# Substitutions in an antibody Fv directed at a PaaI family thioesterase

The target is a PaaI family thioesterase from Microbacteriaceae.

Target sequence: MTGTRLRPMRQDHDLEVLLRTPIHEHMGLREAEPGNPDAGLMLVCERPIANNSLMLHGGMIATSIDCAAAYAMFPTLSDDEVIMTSSLSISYMRPVPIGSEVRIRAEIVRRGRNTAFLTVTVRVGEKLIATAQIVKSIVHLDED

Starting Fv, numbered sequentially along each chain: VH: QVQLQESGPGLVAPSQSLSITCTVSGFSLTDFRVNWVRQPPGKGLEWLGMIKTSGKALYNSALKSRLSISKDNSKSQVFLKMNSLHTDDTARYYCARDRSNVMLYWGQGTTVTVSS VL: DIVLTQSPASLSASVGETVTITCRASGNVHNTFAWYQQKQGKSPQLLVYYADDLADGVPSRFSGSGSGTQYSLKINSLQPDDFGSYYCQHFYGLRTFGGGTKLEIK

Co-folded model of the target and the binder:
């Protein structure tokens, strides 16, 4: 039995840092409306993130959901808190062809001390592409 | 043990600037955020702002144009500066340690009177 | 900024009674909400955080509840030590306190 607890490293809760993550940069994620966090994130489906049917890859949708949820959490987080995804459940409803502008909006249902619950919607225009439920665990770096 | 102590000028004339120092012990400013809160005599609490571990500050939007919060990690000190004082700025000024978004430890506060 | 409307502004009650203080936020704060007690001449002390979690050492006769824009602090079986002022506070992005409730025990 080890005597050392595993602790996550401090996260920087900043949108620029989040979007500079290589996978997020590769996907072209950006603010849907600059300066308006309530509008969430967006991307355009391009070939590098499309599947072999030339539709936005389901894994890229999942990654965009996780990213949007992290962004939505930022106003609730202190410097000593680290969020990690505990569960993600996605219902995929419509395919997304190359060229489509995709909007991803997360909403906090509840933030407790150690756990946050969010819902996420993914849209192209008015069409609902996917919905998700996501649970974030919150680790406190200043606690044993 | 965690302690915070405010030190300020006591009496200041209108239109001048206010400077208050919060000296902390029992913790490092690299690990914890510190808030500033004031309370006018007989009135409620008003959050003024905070200094994050990074040294960036957040401010009450209504007061932002007049406030500056900074710190010196090596001296264990947090500084509040407020410009263009009014008599309405008369209050008891507190610093409080923030951890996971809650203010668990408060200083005793220092009274500042703005009067001619 | 989110504004908190706290009511009542003052309240008188007898030892042994149950009282409820309410706070309404102008926008959703997602349970990032706290209650503080301030006794005459003292600094504020945390009672409740994340809407319904009691701070360490706070008697169980205190309880918090609420979600979204509506939050409450309940004090069961009031004790003489409970009189003082109570403040709600949100911590979603920035911080705002409610106007306070002065609790006087008769």
């Amino acid at each position: 039995m080890t005597g050392t607890r595993l602790r996550p490293m401090r996260q920087d809760h900043d949108l620029e840092v989040l979007l500079r993550t290589p996978i997020h940069e590769h996907m072209g994620l950006r603010e849907a409306e600059p300066g308006n966090p309530d509008a969430g994130l967006m991307l355009v489906c391009e070939r590098p993130i499309a599947n072999n049917s030339l539709m936005l890859h389901g894994g890229m949708i999942a990654t965009s959901i996780d990213c949007a949820a992290a962004y939505a959490m930022f106003p609730t987080l202190s410097d000593d808190e680290v969020i990690m995804t505990s569960s993600l459940s996605i219902s995929y409803m419509r395919p997304v062809p190359i060229g489509s502008e995709v909007r991803i909006r997360a909403e906090i249902v509840r933030r407790g001390r150690n756990t946050a619950f969010l819902t996420v919607t993914v849209r192209v225009g008015e069409k609902l592409i996917a919905t998700a439920q996501i649970v974030k665990s919150i680790v406190h770096l200043d606690e044993d | 043990q965690v302690q915070l102590q405010e030190s300020g000028p006591g009496l200041v004339a209108p239109s001048q600037s206010l400077s208050i120092t919060c000296t902390v012990s029992g913790f490092s400013l690299t690990d914890f955020r510190v808030n500033w809160v004031r309370q006018p005599p007989g009135k409620g609490l008003e959050w003024l702002g905070m200094i994050k571990t990074s040294g960036k500050a957040l401010y009450n939007s209504a007061l932002k144009s007049r406030l500056s919060i900074s710190k010196d990690n090596s001296k264990s000190q947090v500084f509040l500066k407020m410009n263009s004082l009014h008599t309405d700025d008369t209050a008891r000024y507190y610093c409080a340690r923030d951890r996971s978004n809650v203010m668990l430890y408060w200083g005793q506060g220092t009274t500042v009177t703005v009067s001619s | 900024d989110i504004v908190l409307t706290q009511s009542p502004a003052s309240l008188s009650a007898s030892v042994g009674e149950t009282v409820t203080i309410t706070c309404r936020a102008s926008g959703n704060v997602h349970n990032t909400f706290a209650w503080y007690q301030q006794k005459q001449g003292k600094s504020p002390q945390l009672l409740v955080y994340y809407a319904d979690d009691l701070a360490d050492g706070v008697p169980s006769r205190f309880s918090g509840s609420g979600s979204g824009t509506q939050y409450s602090l309940k004090i069961n079986s009031l004790q003489p030590d409970d009189f003082g002022s109570y403040y709600c506070q949100h911590f979603y992005g920035l911080r705002t306190f409610g106007g306070g409730t002065k609790l006087e025990i008769k």

Every structure and binding outcome described here is a computational prediction rather than a measurement.

Design 1. The heavy-chain K52R variant is predicted to associate with the target about as readily as the parent sequence, here the starting Fv. In CDR-H2, Lys52 rests against target Asp79. Arginine keeps that contact and adds a salt bridge to target Asp12, but with no evident benefit. Either basic residue appears to suit this acidic patch, and the substitution is not kept.

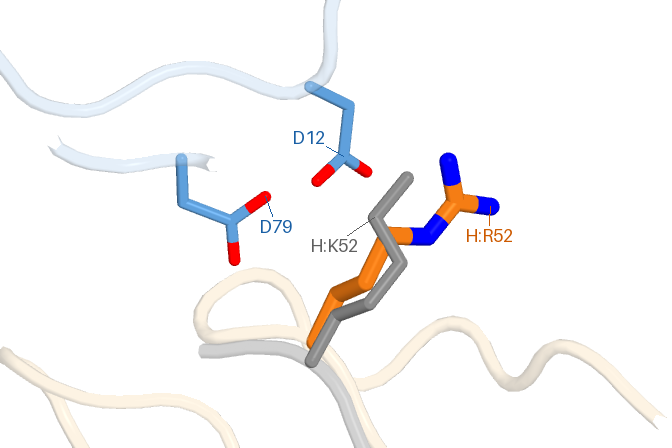
Heavy-chain K52R beside target Asp12 and Asp79, with the old side chain in gray, the new one in orange and target residues in blue. Here and below, any dashes link polar atoms that lie close in one sampled model; the discussion ignores those that don't recur across predictions.

Design 2. Introduced into CDR-L2, light-chain D53Q leaves predicted affinity essentially unchanged. Aspartate and glutamine both only graze target Arg113, which may be why removing the charge matters little. Elsewhere, light-chain Tyr49 loses its hydrogen bond to that arginine, while heavy-chain Lys52 and Lys56 gain salt bridges to target Asp12. The parent sequence stands.

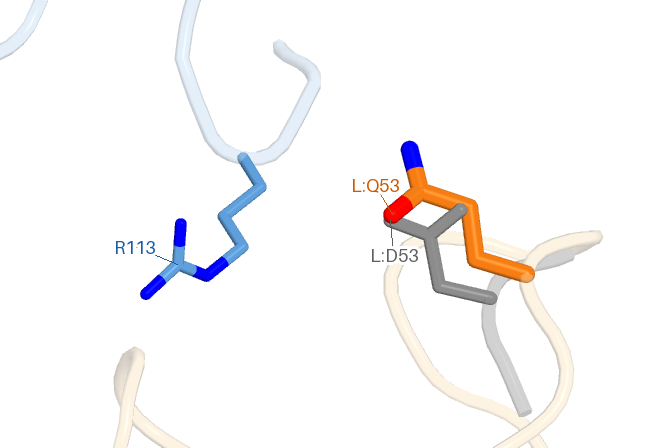
Light-chain D53Q beside target Arg113.

Design 3. If light-chain Y50W is made, the parent sequence is expected to remain the better binder. Tyr50, in CDR-L2, lies along target Arg111, Gly112 and Arg113 and hydrogen-bonds to Arg111. Tryptophan covers the same stretch without the bond. Target Arg111 also loses its backbone pairing with light-chain His30 and its packing with light-chain Thr32, suggesting that the larger ring disturbs the fit around this loop. Tyrosine is retained.

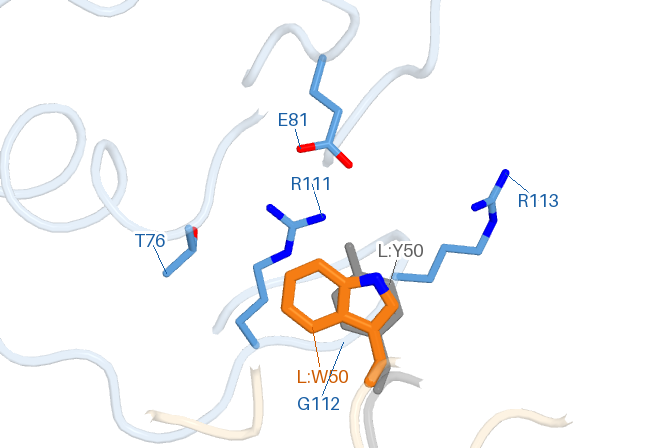
Light-chain Y50W with target Arg111, Gly112 and Arg113.

Design 4. In the model, heavy-chain D31R and K52R together with light-chain H30Y boost affinity for the target. In CDR-H1, Asp31 sits at the edge of target Asp142, whereas Arg31 forms a salt bridge with it and a backbone hydrogen bond to target Arg10, despite their like charges. In CDR-L1, Tyr30 loses the histidine's hydrogen bond to the target Ile108 backbone, but still packs against that residue and pairs with the target Arg111 backbone. Heavy-chain Arg52 makes only marginal contact, while nearby Ser54 gains a hydrogen bond to target Asp12. Reversing a charge beside the target's acidic tail plausibly helps, although no single substitution can be credited. This design becomes the parent sequence.

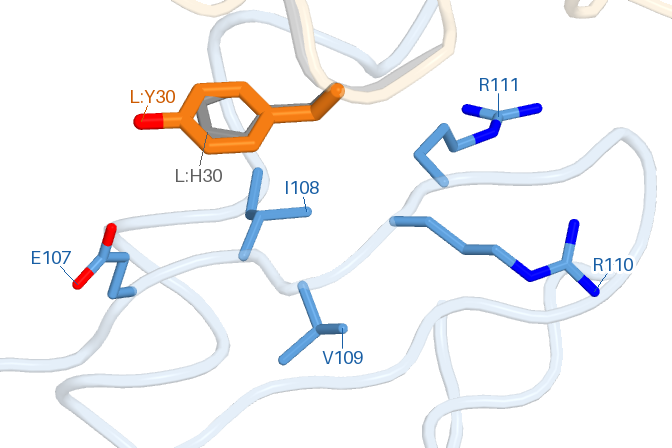
Light-chain H30Y beside the target segment from Glu107 to Arg111.

Design 5. The light-chain Y50S variant is predicted to associate less readily than the parent sequence. Serine still touches target Gly112 and Arg113 and hydrogen-bonds to the Arg113 backbone, but it gives up both the packing and the hydrogen bond with target Arg111. The salt bridge from heavy-chain Arg31 to target Asp142 also disappears, and new heavy-chain contacts apparently do not compensate. Since a larger and a smaller side chain both lose the Arg111 bond, tyrosine seems to have the reach this site needs, and it stays.

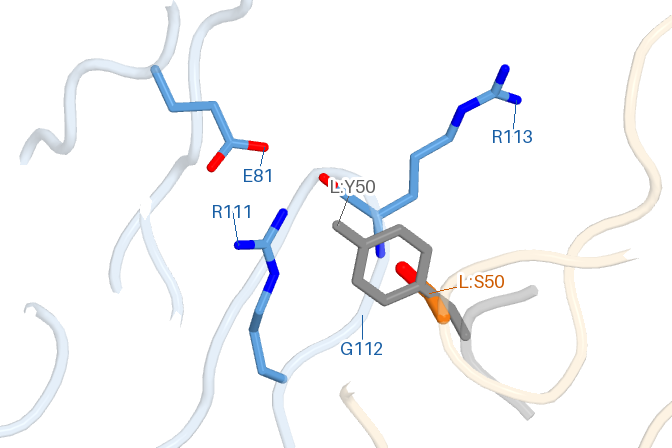
Light-chain Y50S with target Glu81, Arg111, Gly112 and Arg113.

Design 6. Placed in the light-chain framework, Y49Q roughly conserves computed affinity. Tyr49 packs against target Arg113 and hydrogen-bonds to it, whereas glutamine scarcely reaches it. Meanwhile, heavy-chain Ser100 gains a hydrogen bond to target His140. Either the tyrosine contributes little or this gain offsets its loss. The parent sequence is unchanged.

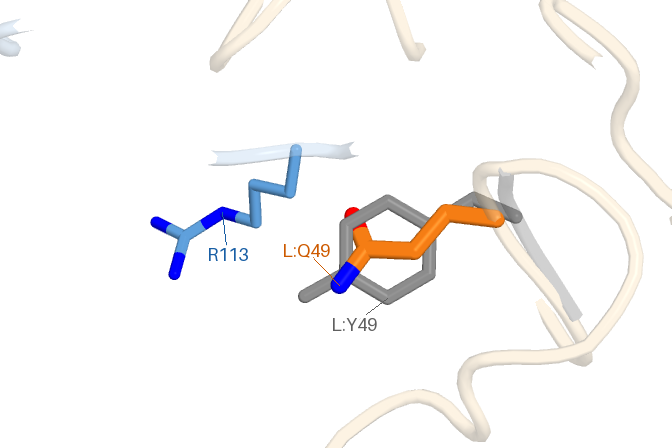
Light-chain Y49Q beside target Arg113.

Design 7. With heavy-chain R52T, the design is expected to bind less well than the parent sequence. Arg52 lies at the fringe of target Asp12 and Asp79, while threonine only brushes Asp79. Heavy-chain Ser54 also loses its hydrogen bond to target Asp12, although heavy-chain Arg99 gains a salt bridge to target Asp144. Given that lysine and arginine fare alike, a long, positive side chain probably helps here even without close contact. Arginine is kept.

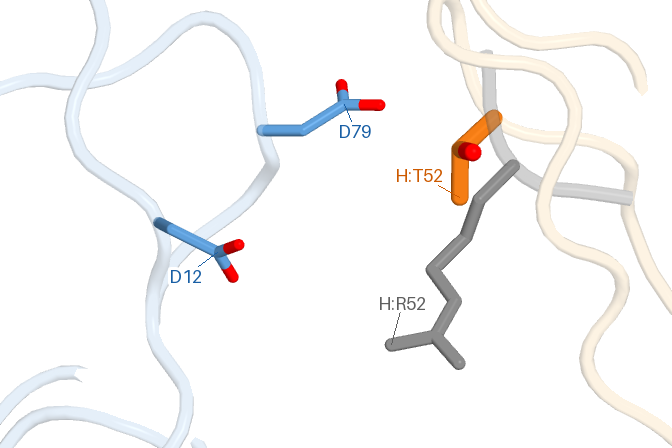
Heavy-chain R52T with target Asp12 and Asp79.

Design 8. According to the model, light-chain Y92F probably does not alter affinity. Both rings at this CDR-L3 position sit against Pro75 and Thr76 in a target helix, so the hydroxyl appears dispensable. Heavy-chain Asn101 gains contact with target Ser78, and heavy-chain Arg31 loses its salt bridge to target Asp142. The substitution is not carried forward.

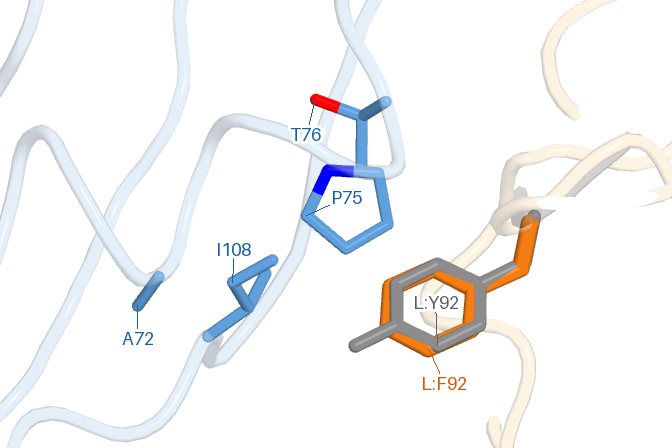
Light-chain Y92F with target Ala72, Pro75, Thr76 and Ile108.

Design 9. The variant combining light-chain N31K, Y49P and Y50R is predicted to associate far less readily than the parent sequence. The original residues cover the target stretch from Arg110 to Arg113. The variant cannot be placed reliably on the target, so its contacts are unknown. Added positive charge may be repelled by this arginine-rich surface, proline may distort the framework, and the Tyr50 ring is gone, but these effects cannot be separated. None of the substitutions is kept.

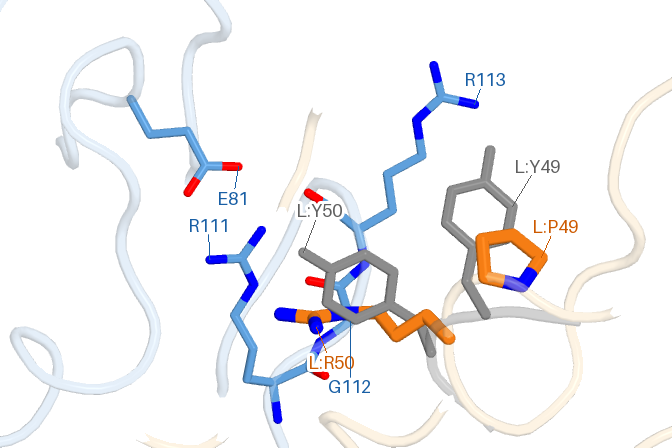
Light-chain Y50R and Y49P, overlaid on the parent sequence's pose, with target Glu81, Arg111, Gly112 and Arg113.

Design 10. Introduced together, heavy-chain R31Q and light-chain N31Y and Y92V severely compromise predicted affinity. In the parent sequence, heavy-chain Arg31 engages target Arg10 and Asp142, light-chain Asn31 meets target Arg110, and light-chain Tyr92 covers target Pro75 and Thr76. No dependable binding geometry emerges for the variant. Losing the positive charge or the ring against the helix could contribute, as could the added bulk in CDR-L1. The design is set aside.

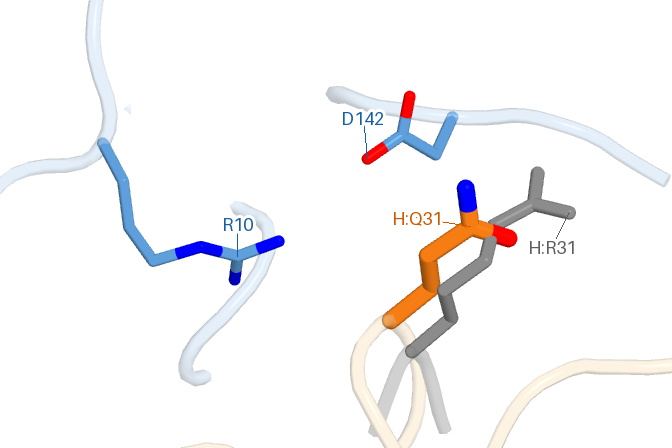
Heavy-chain R31Q with target Arg10 and Asp142.

Design 11. If light-chain Y49V is made, the design is expected to outperform the parent sequence as a binder. Valine gives up the tyrosine's hydrogen bond and close packing with target Arg113. So does glutamine in design 6, without benefit, so the local contacts do not explain the gain. A compact, branched side chain may instead let the heavy chain settle differently: its Arg33 now hydrogen-bonds to target Ser78 and its Ser100 to target Asp80, although its Arg31 loses the salt bridge to target Asp142. This design becomes the parent sequence.

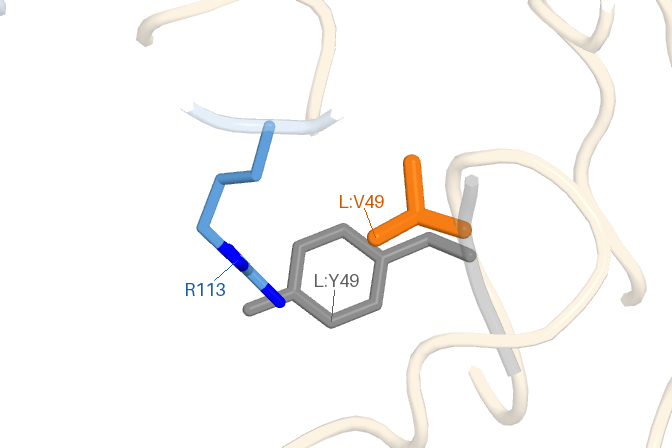
Light-chain Y49V beside target Arg113.

Design 12. As modelled, heavy-chain T30D probably leaves affinity where it is. Threonine and aspartate at this CDR-H1 position both merely skim target Arg10, and the new charge forms no salt bridge. Heavy-chain Thr53 loses its packing against the same arginine at no apparent cost. The parent sequence is retained.

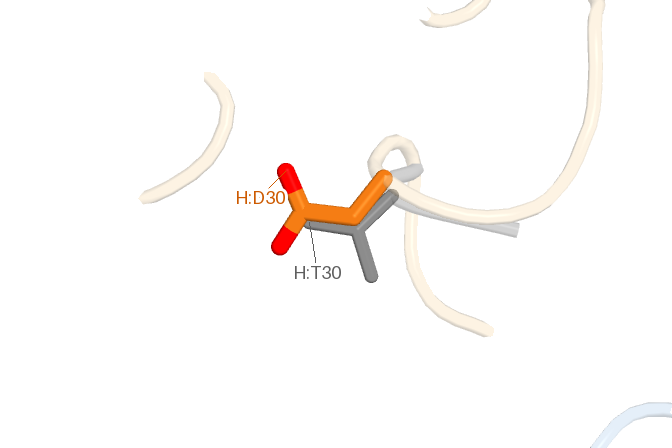
Heavy-chain T30D, with no target residue near enough to be drawn.

Design 13. The light-chain Y92E variant is predicted to associate far less readily than the parent sequence. Tyr92 lies against target Pro75 and Thr76, and with glutamate in its place the model finds no reliable arrangement of the complex. Because phenylalanine is tolerated, the likely cause is the exchange of a broad ring for a charged group that is costly to bury against a largely nonpolar patch. Tyrosine stays.

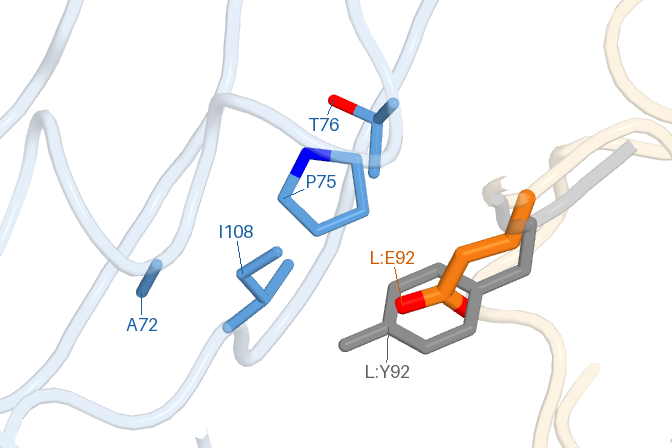
Light-chain Y92E with target Ala72, Pro75, Thr76 and Ile108.

Design 14. Introduced into CDR-H3, heavy-chain V102I improves computed affinity. Valine has no persistent contact with the target, while isoleucine just reaches target Arg113. The extra carbon may fill a small gap or support the loop, but so light a contact does not fully explain the result. This design becomes the parent sequence.

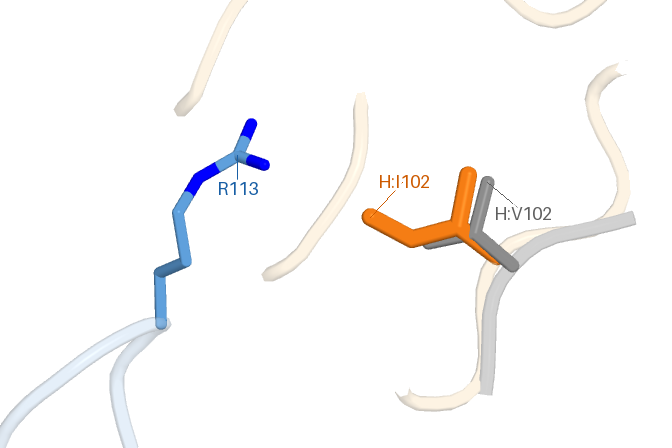
Heavy-chain V102I beside target Arg113.

Design 15. If heavy-chain R52F and D98E are combined with light-chain F91I, the parent sequence is expected to be by far the better binder. In the parent sequence, heavy-chain Arg52 now forms a salt bridge to target Asp12, whereas phenylalanine makes no lasting target contact. Heavy-chain Arg31, Arg33 and Ser54 lose hydrogen bonds to target Arg10, Ser78 and Asp12, respectively, although Arg33 gains a salt bridge to target Asp79. Heavy-chain position 98 and light-chain position 91 remain at the margins of target Ser78 and Pro75. A cost from removing Arg52 would agree with design 7, but the other substitutions may also reshape their CDR3 loops. None is adopted.

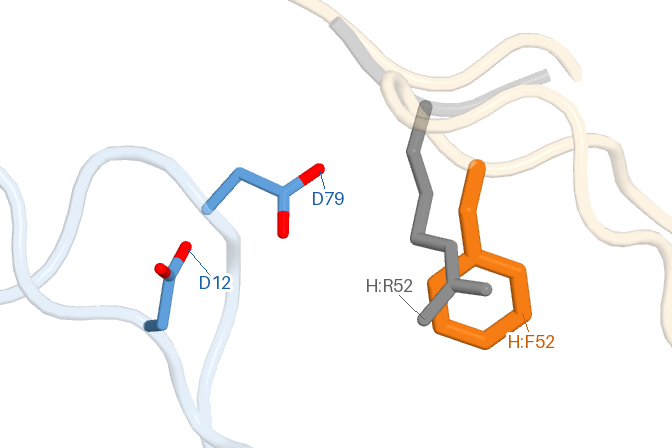
Heavy-chain R52F with target Asp12 and Asp79.

The best design overall is design 14, which carries heavy-chain D31R, K52R and V102I with light-chain H30Y and Y49V. It is predicted to bind far better than the starting Fv, and its interface is modelled with confidence.

Final sequence: VH: QVQLQESGPGLVAPSQSLSITCTVSGFSLTRFRVNWVRQPPGKGLEWLGMIRTSGKALYNSALKSRLSISKDNSKSQVFLKMNSLHTDDTARYYCARDRSNIMLYWGQGTTVTVSS VL: DIVLTQSPASLSASVGETVTITCRASGNVYNTFAWYQQKQGKSPQLLVVYADDLADGVPSRFSGSGSGTQYSLKINSLQPDDFGSYYCQHFYGLRTFGGGTKLEIK

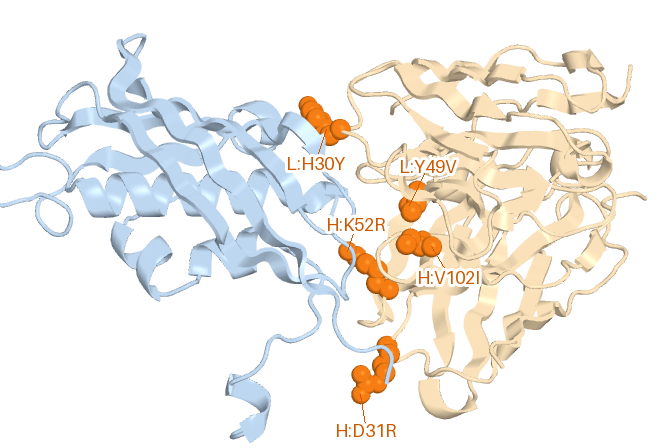
The whole final complex, with the target in pale blue, the binder in pale orange and side chains that differ from the start as orange spheres.

On the heavy chain, the predictions favor basic and hydrogen-bonding side chains facing the target's acidic loops. Position 52 suits arginine or lysine near target Asp12 and Asp79, and fares worse with threonine. Heavy-chain Arg33, Thr53, Ser54 and Ser100 supply hydrogen bonds to target Asp12 and the stretch from Ser78 to Asp80. Heavy-chain Arg31 lies along the acidic tail, though its benefit is never isolated and its salt bridge to target Asp142 appears dispensable.

On the light chain, the predictions favor tyrosine at position 50, bonded to target Arg111, and an aromatic ring at position 92, against target Pro75 and Thr76. Backbone hydrogen bonds from light-chain Tyr30 and Gly93 accompany these contacts. At the rim near target Arg113, branched nonpolar residues are preferred despite little direct contact: valine at light-chain position 49 and isoleucine at heavy-chain position 102. The predictions argue against tryptophan or serine at light-chain position 50, glutamate at light-chain position 92 and, less certainly, proline or added positive charge opposite the target's arginine-rich segment.